The target is a STAS/SEC14 domain-containing protein from Hyphomicrobiales.

Target sequence: MTLVYVTRDENGVIKGVFAGRQEIAQEAIDDLAEEVQAFLHPQASVSFVSARQFKLHLLASGLIDAVDVWVAQKPREVQIAYEYSGIFVKDSPMILAGFAAMGFSGSQIDAFFEAASKI

Starting nanobody, numbered sequentially along the chain: EVQLLESGGGLVQPGGSLRLSCAASGRSLSIYAVGWFRQAPGKGREFVATIAISGLTTYYGDSVKGRFTISRDNSKNTAYLQMNSLRAEDTAVYYCAAALFWPEDPDNPDNYDYWGQGTQVTVSS

Predicted complex (target, then binder):
């Protein structure tokens, strides 16, 4: 077990990792901890895409008709968000609910956003 | 409302193969998950397979895993069930079914809203 010293942002996310104790980094944690490894080796994890990217990838994936119908059944606030938002955030409640309704797992949602980000 | 029409059933020898088709009309399959169920005489409906709208997620009943493959072609508005290594116990009426978006429990026939009339598959020993 090897310890490293970390700093965190206001949301509790690691923003710095140090091999030795620092004035600003007093918290010791196992260097093999998942959050430490994620900081040291950032994955290509897309957290949002533009509305154009999102809808074009829905079209390419054969999902756009189903998503349009699903959104039409939702409260007007959701319909407005789908129609007028400039970006779509992967972890937002609307996105999570919509993909769950389509039978997606979390890893399938990640793959969808990764692919959409390249459009 | 979507209408479903199965075809491709018939008489086949054990070890043989058949491909069932489920042609949709009235509405595009693009908003439906598609399932296959079967019913032998004197038995309840048995889950065979389900495929998601995207084609990426499939589920199979234990009795058909490794022998049957579900697929879909949304451009032809059709889903398919490829049945290989057929056995006498596969003899049944096969039904195509559709559920809006995704069925909560895909192996439960009560979660599918639209049904075809069925096609007979007979595997003679």
């Amino acid at each position: 077990m090897t310890l490293v010293y970390v700093t965190r942002d206001e949301n509790g996310v690691i923003k710095g990792v140090f091999a030795g104790r620092q004035e600003i980094a007093q918290e010791a944690i196992d260097d093999l901890a998942e959050e430490v490894q994620a900081f040291l080796h950032p994955q290509a994890s897309v957290s949002f895409v533009s509305a154009r990217q999102f809808k074009l990838h829905l079209l390419a994936s054969g999902l756009i008709d189903a998503v349009d119908v699903w959104v039409a059944q939702k409260p007007r606030e959701v319909q407005i968000a789908y129609e007028y938002s400039g970006i779509f955030v992967k972890d937002s409640p609307m996105i999570l609910a919509g993909f769950a309704a389509m039978g997606f797992s979390g890893s399938q949602i990640d793959a969808f956003f990764e692919a959409a980000s390249k459009i | 409302e979507v209408q479903l029409l199965e075809s491709g059933g018939g008489l086949v020898q054990p070890g043989g193969s058949l491909r069932l088709s489920c042609a949709a009309s009235g509405r595009s399959l693009s908003i439906y998950a598609v399932g296959w169920f079967r019913q032998a005489p004197g038995k309840g409906r048995e889950f065979v397979a389900t495929i998601a709208i995207s084609g990426l997620t499939t589920y199979y009943g234990d009795s058909v895993k490794g022998r049957f493959t579900i697929s879909r072609d949304n451009s032809k508005n059709t889903a398919y069930l490829q049945m290989n290594s057929l056995r006498a116990e596969d003899t049944a009426v096969y039904y195509c079914a559709a559920a809006l978006f995704w069925p909560e429990d895909p192996d439960n026939p009560d979660n599918y809203d639209y049904w075809g009339q069925g096609t007979q598959v007979t595997v003679s020993s």

Every structure and binding outcome described here comes from computation, not from experiment.

## Variant 1: position 31

With valine in place of Ile31 in the binder's CDR1, predicted binding is essentially unchanged. Isoleucine rests against Asp65, Ala66 and Val69 on a target helix, and valine, one carbon smaller, still reaches the latter two. Elsewhere, contacts with target Asp65 and Leu63 give way to new ones with Ala101 and Gln108, so losses and gains may cancel. The starting design remains the template, the best design so far and the basis of the next variant.

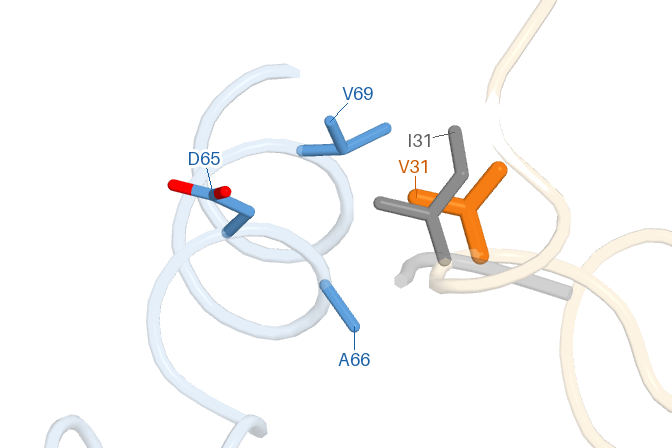
Valine (orange) in place of Ile31 (gray), with target Asp65, Ala66 and Val69 (blue). Dashes in these pictures mark polar contacts in a single prediction; a bond that most other predictions lack is treated as absent in the text.

## Variant 2: position 54

Asparagine in place of Ser54 in CDR2 gives a better predicted binder. Serine only grazes target Ser61 and Leu63. Asparagine lies against target Phe104 and hydrogen-bonds to the backbone of Gly103, while its own backbone bonds to that of Met102. Its amide seems well suited to the main chain exposed where a target helix ends in a loop.

Neighbouring binder residues lose contact with target Leu63 and Asp65 but gain it with Ala101 and Met102. Asn54 is carried forward in the new template.

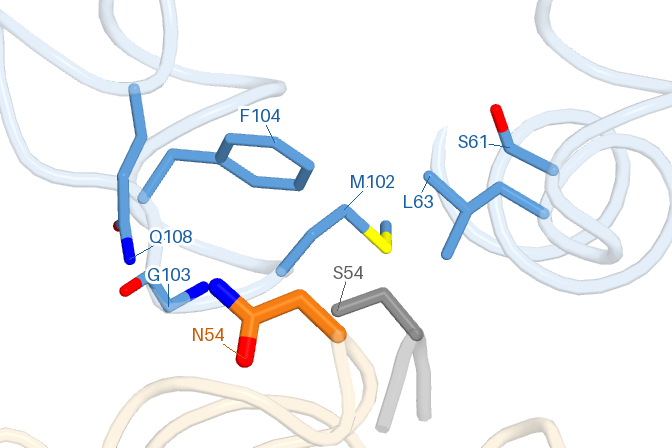
Asparagine in place of Ser54, with target Ser61, Leu63, Met102, Gly103 and Phe104.

## Variant 3: position 54

Isoleucine in place of Asn54 reduces predicted binding. The new side chain touches target Leu63 and Phe104, but the hydrogen bonds to Met102 and Gly103 disappear. The binder also regains contacts around target Asp65 while losing those with Ala101. Hydrophobic contact apparently cannot compensate for the lost bonds, and the template keeps Asn54.

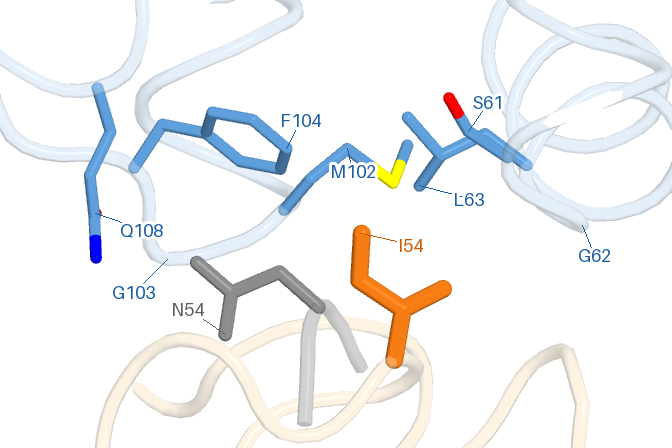
Isoleucine in place of Asn54, beside target Leu63, Met102, Gly103 and Phe104.

## Variant 4: positions 52 and 101

The variant with methionine in place of Ala52 in CDR2 and isoleucine in place of Phe101 in CDR3 is a much poorer predicted binder. In the template, Ala52 sits just within reach of target Met102 and Gly103, and Phe101 lies against target Val69, Trp70, Ala101 and Met102. The variant cannot be placed reliably on the target, so its contacts are unknown. Crowding by methionine or loss of the aromatic ring could be responsible, and neither substitution is kept.

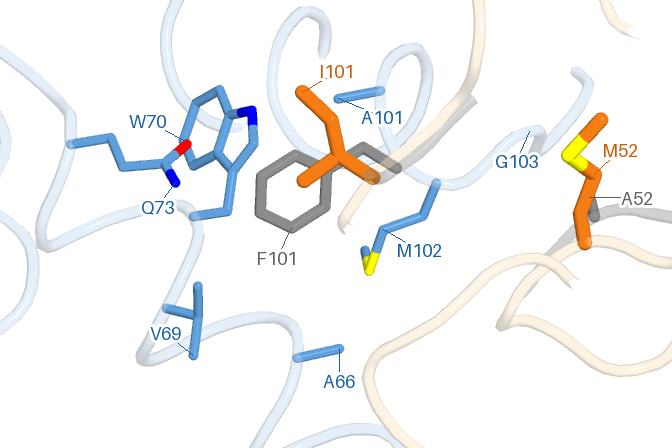
Isoleucine in place of Phe101 and methionine in place of Ala52, with target Val69, Trp70, Met102 and Gly103.

## Variant 5: positions 56 and 101

Valine in place of Leu56 in CDR2, together with tryptophan in place of Phe101, improves predicted binding. Either residue at binder position 56 only brushes target Gln108. Tryptophan preserves the contacts with target Val69, Trp70, Ala101 and Met102 and adds a hydrogen bond to Gln73. An indole offers both a broad nonpolar face and an NH donor, which plausibly suits this hydrophobic patch with a polar edge. The effects of the two substitutions are not separated, however, and both enter the template.

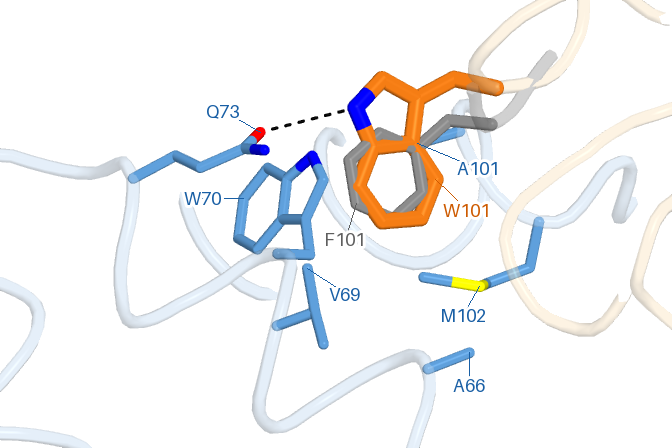
Tryptophan in place of Phe101, with target Val69, Trp70, Gln73, Ala101 and Met102.

## Variant 6: position 30

Isoleucine in place of Ser30 in CDR1 makes a better predicted binder. Serine has only marginal contact with target Ala66, whereas isoleucine settles against Asp65. Isoleucine cannot pair with the aspartate's charge, so the gain probably comes from covering more of the helix surface. Ile30 joins the template.

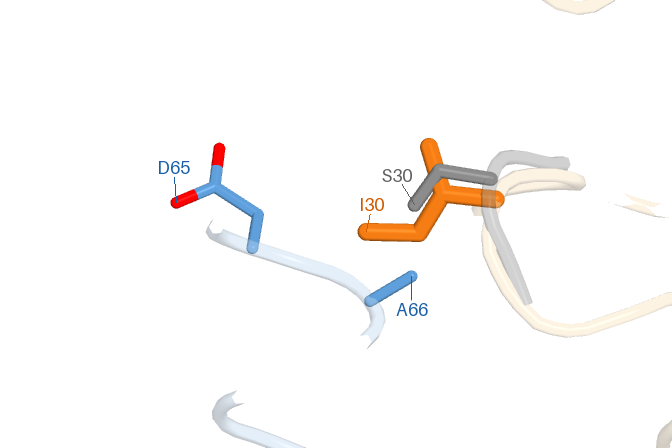
Isoleucine in place of Ser30, next to target Asp65 and Ala66.

## Variant 7: position 54

With serine back in place of Asn54, predicted binding is greatly reduced. Serine still touches target Phe104 but loses the contact with Met102 and the hydrogen bonds to Met102 and Gly103. Binder Trp102 also stops resting on target Ala101. Serine is probably too short to do the amide's job, consistent with variant 2, and Asn54 stays.

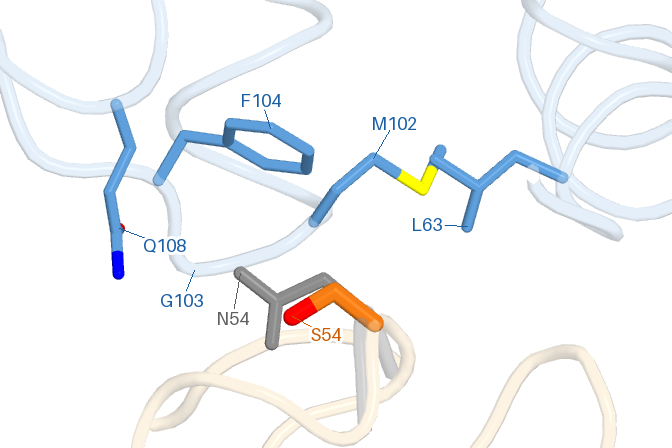
Serine in place of Asn54, with target Met102, Gly103 and Phe104.

## Variant 8: positions 30 and 102

Combining serine in place of Ile30 with proline in place of Trp102 in CDR3 yields a far poorer predicted binder, which is set aside. No dependable model of the complex emerges. In the template, Ile30 meets target Asp65, while Trp102 lies over target Ala101 and Gly103 and forms a main-chain hydrogen bond with Ala101. Proline lacks both the large ring and a backbone NH. Because Ser30 is tolerated in variant 5, proline is the likelier source of the disruption.

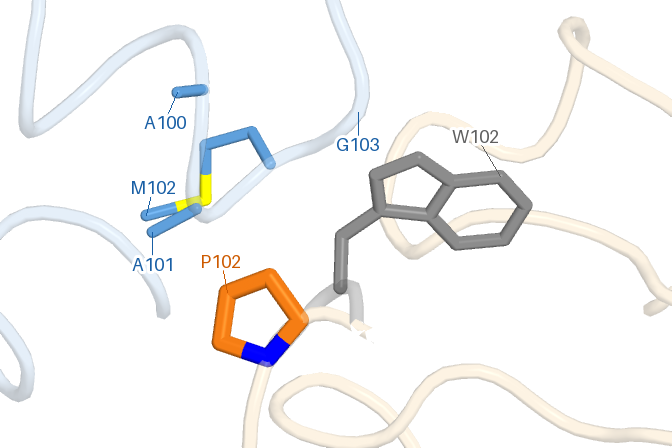
Proline in place of Trp102, overlaid on the template's pose, with target Ala100 to Gly103.

## Variant 9: positions 30 and 57

Glutamate in place of Ile30 and asparagine in place of Thr57 in CDR2 sharply reduce predicted binding, and the binder's position becomes uncertain. Glutamate would bring a negative charge near target Asp65. Asparagine might fail to reproduce threonine's hydrogen bonds to target Gln108 and the Gly103 backbone. Either could explain the loss, and neither is retained.

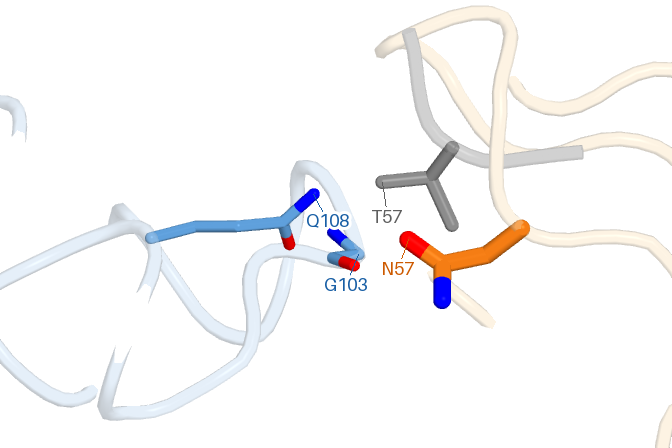
Asparagine in place of Thr57, with target Gly103 and Gln108.

## Variant 10: position 57

Arginine in place of Thr57 produces a much poorer predicted binder. Arginine leans on target Gly103 but makes neither of threonine's hydrogen bonds. Binder Asn54 also loses its bond to target Gly103 and its packing against Met102, and binder Trp101 loses its bond to target Gln73. The long, charged side chain appears to unsettle the wider interface, so the template keeps Thr57.

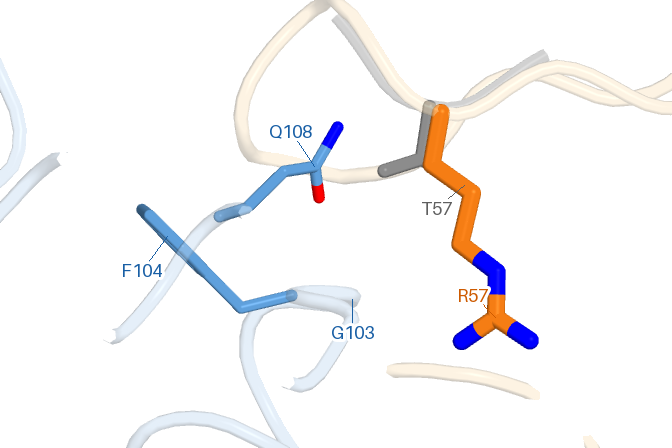
Arginine in place of Thr57, beside target Gly103, Phe104 and Gln108.

## Variant 11: position 54

When phenylalanine stands in place of Asn54, predicted binding is strongly reduced and no trustworthy arrangement of the two proteins is found. A phenyl ring cannot hydrogen-bond to the backbone of target Gly103, and it may be too bulky beside Met102 and Phe104. The substitution is dropped.

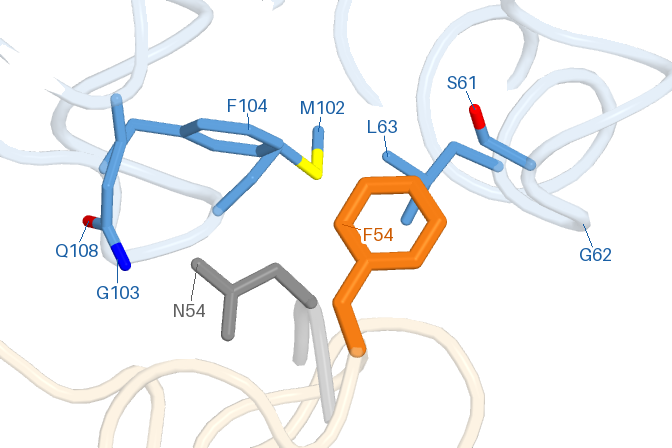
Phenylalanine in place of Asn54, overlaid on the template's pose, with target Leu63, Met102, Gly103 and Phe104.

## Variant 12: positions 52 and 54

Leucine in place of Ala52, paired with arginine in place of Asn54, gives a far poorer predicted binder whose contacts cannot be assigned. Both substitutions enlarge side chains facing target Met102 and Gly103, and arginine also removes the hydrogen-bonding amide. Crowding is a reasonable explanation, though the share of each is unknown. The template stands.

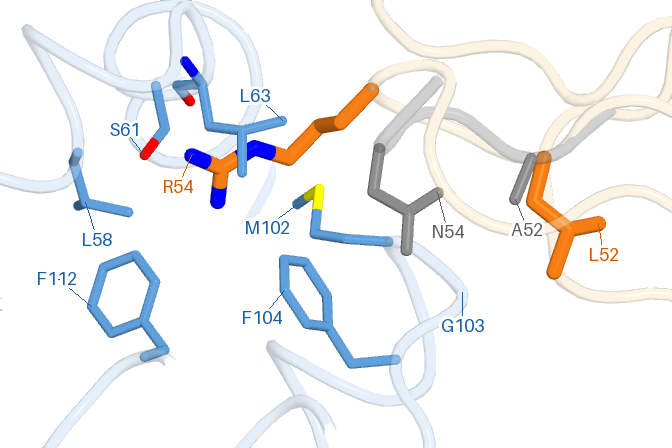
Arginine in place of Asn54 and leucine in place of Ala52, overlaid on the template's pose, with target Leu63 and Met102 to Phe104.

## Variant 13: position 31

Histidine in place of Ile31 greatly reduces predicted binding. Both residues touch target Val69, so the contacts do not explain the result. Since valine is tolerated in variant 1, this spot may prefer an aliphatic side chain to a polar ring. Ile31 is retained.

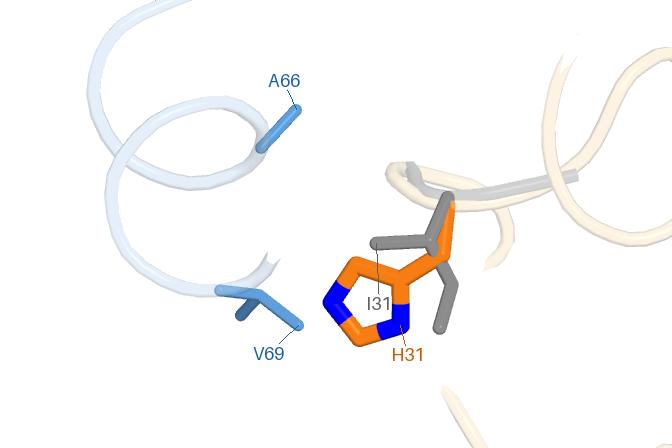
Histidine in place of Ile31, with target Ala66 and Val69.

## Variant 14: positions 54 and 101

With aspartate in place of Asn54 and isoleucine in place of Trp101, the design is a much poorer predicted binder and has no reliable placement. Aspartate resembles asparagine in shape, but its charged side chain cannot donate a hydrogen bond to the target backbone. Isoleucine offers less surface than tryptophan and no donor for target Gln73. Both may contribute, and both are discarded.

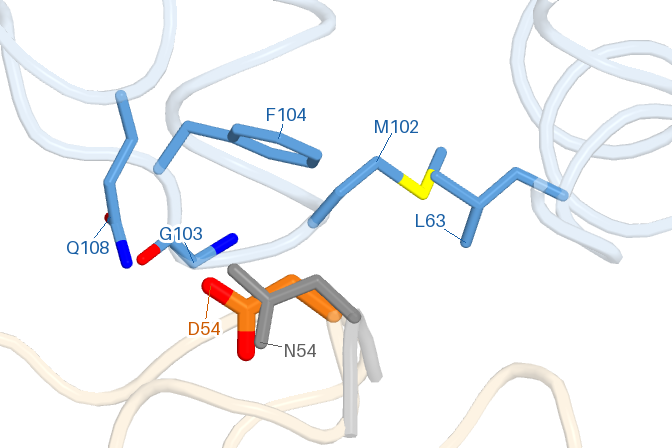
Aspartate in place of Asn54, overlaid on the template's pose, with target Met102, Gly103 and Phe104.

## Variant 15: positions 57 and 101

Leucine in place of Thr57 and methionine in place of Trp101 leave predicted binding far below the template's, and neither is adopted. The modelled complex is too uncertain to read. These nonpolar side chains cannot supply the hydrogen bonds that threonine makes to target Gly103 and Gln108 or that tryptophan makes to Gln73, which may account for their joint effect.

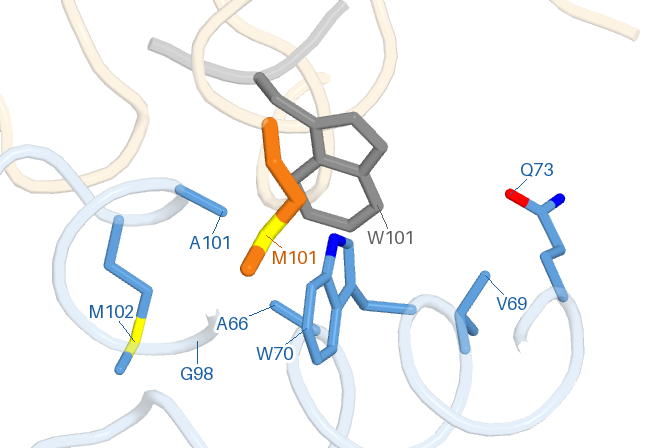
Methionine in place of Trp101, with target Val69, Trp70, Gln73 and Met102.

## Variant 16: positions 31 and 54

The variant carrying aspartate in place of Ile31 and histidine in place of Asn54 is a far poorer predicted binder, with no well-defined position on the target. Aspartate would set a charge against the target's nonpolar Val69. Histidine can form hydrogen bonds, but its ring may present them at the wrong angle for target Gly103. The effects cannot be separated, and the template is kept.

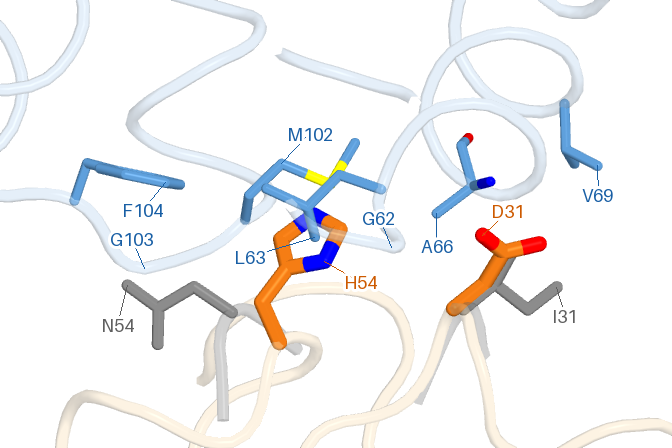
Histidine in place of Asn54 and aspartate in place of Ile31, overlaid on the template's pose, with target Ala66, Val69 and Met102 to Phe104.

## Variant 17: position 54

Glutamate in place of Asn54 severely reduces predicted binding and leaves the geometry of the complex unresolved. Longer than asparagine, negatively charged and lacking a side-chain donor, glutamate is probably a poor partner for the target backbone around Met102 and Gly103. Asn54 remains.

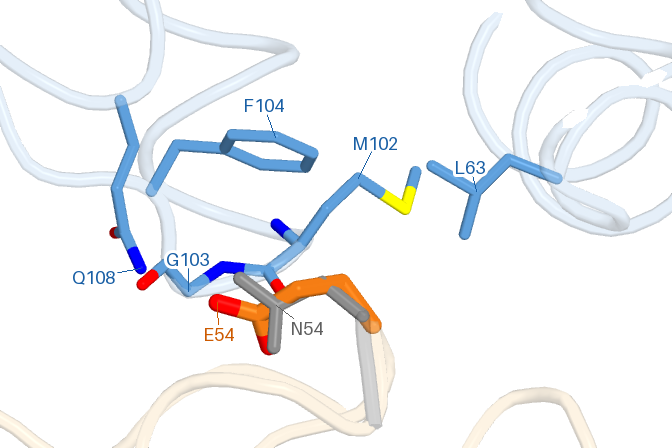
Glutamate in place of Asn54, overlaid on the template's pose, with target Met102, Gly103 and Phe104.

## Final design and target preferences

Variant 6 is the best design overall and a far better predicted binder than the starting nanobody, with a confidently modelled interface. It carries isoleucine in place of Ser30, asparagine in place of Ser54, valine in place of Leu56 and tryptophan in place of Phe101.

Final sequence: EVQLLESGGGLVQPGGSLRLSCAASGRSLIIYAVGWFRQAPGKGREFVATIAINGVTTYYGDSVKGRFTISRDNSKNTAYLQMNSLRAEDTAVYYCAAALWWPEDPDNPDNYDYWGQGTQVTVSS

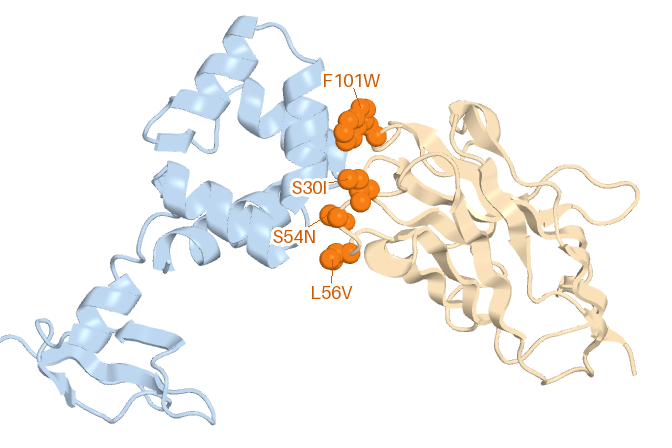
The whole final complex, with the target pale blue, the binder pale orange and side chains that differ from the start as orange spheres.

The predictions favor compact, neutral hydrogen-bonding residues where CDR2 meets the target from Met102 to Gln108. Binder Asn54 has the strongest support, outperforming serine, isoleucine, phenylalanine and glutamate in single substitutions. Binder Thr57 complements it by bonding to target Gly103 and Gln108.

Against the target's helices, the predictions favor nonpolar surface: binder Ile30, Ile31 and Ile53 on target Asp65, Val69 and Met102, respectively. In CDR3, Trp101 covers the patch around target Trp70 and bonds to Gln73, while binder Trp102 lies over target Ala101 and Gly103. Large aromatics appear to suit both CDR3 positions, although they are altered only in paired substitutions, and Ile53 is never varied.

The predictions argue against bulky, charged or purely hydrophobic side chains at binder positions 54 and 57, and against histidine at 31. More tentatively, they also disfavor enlarging Ala52, acidic residues at 30 or 31, a non-aromatic residue at 101 and proline at 102.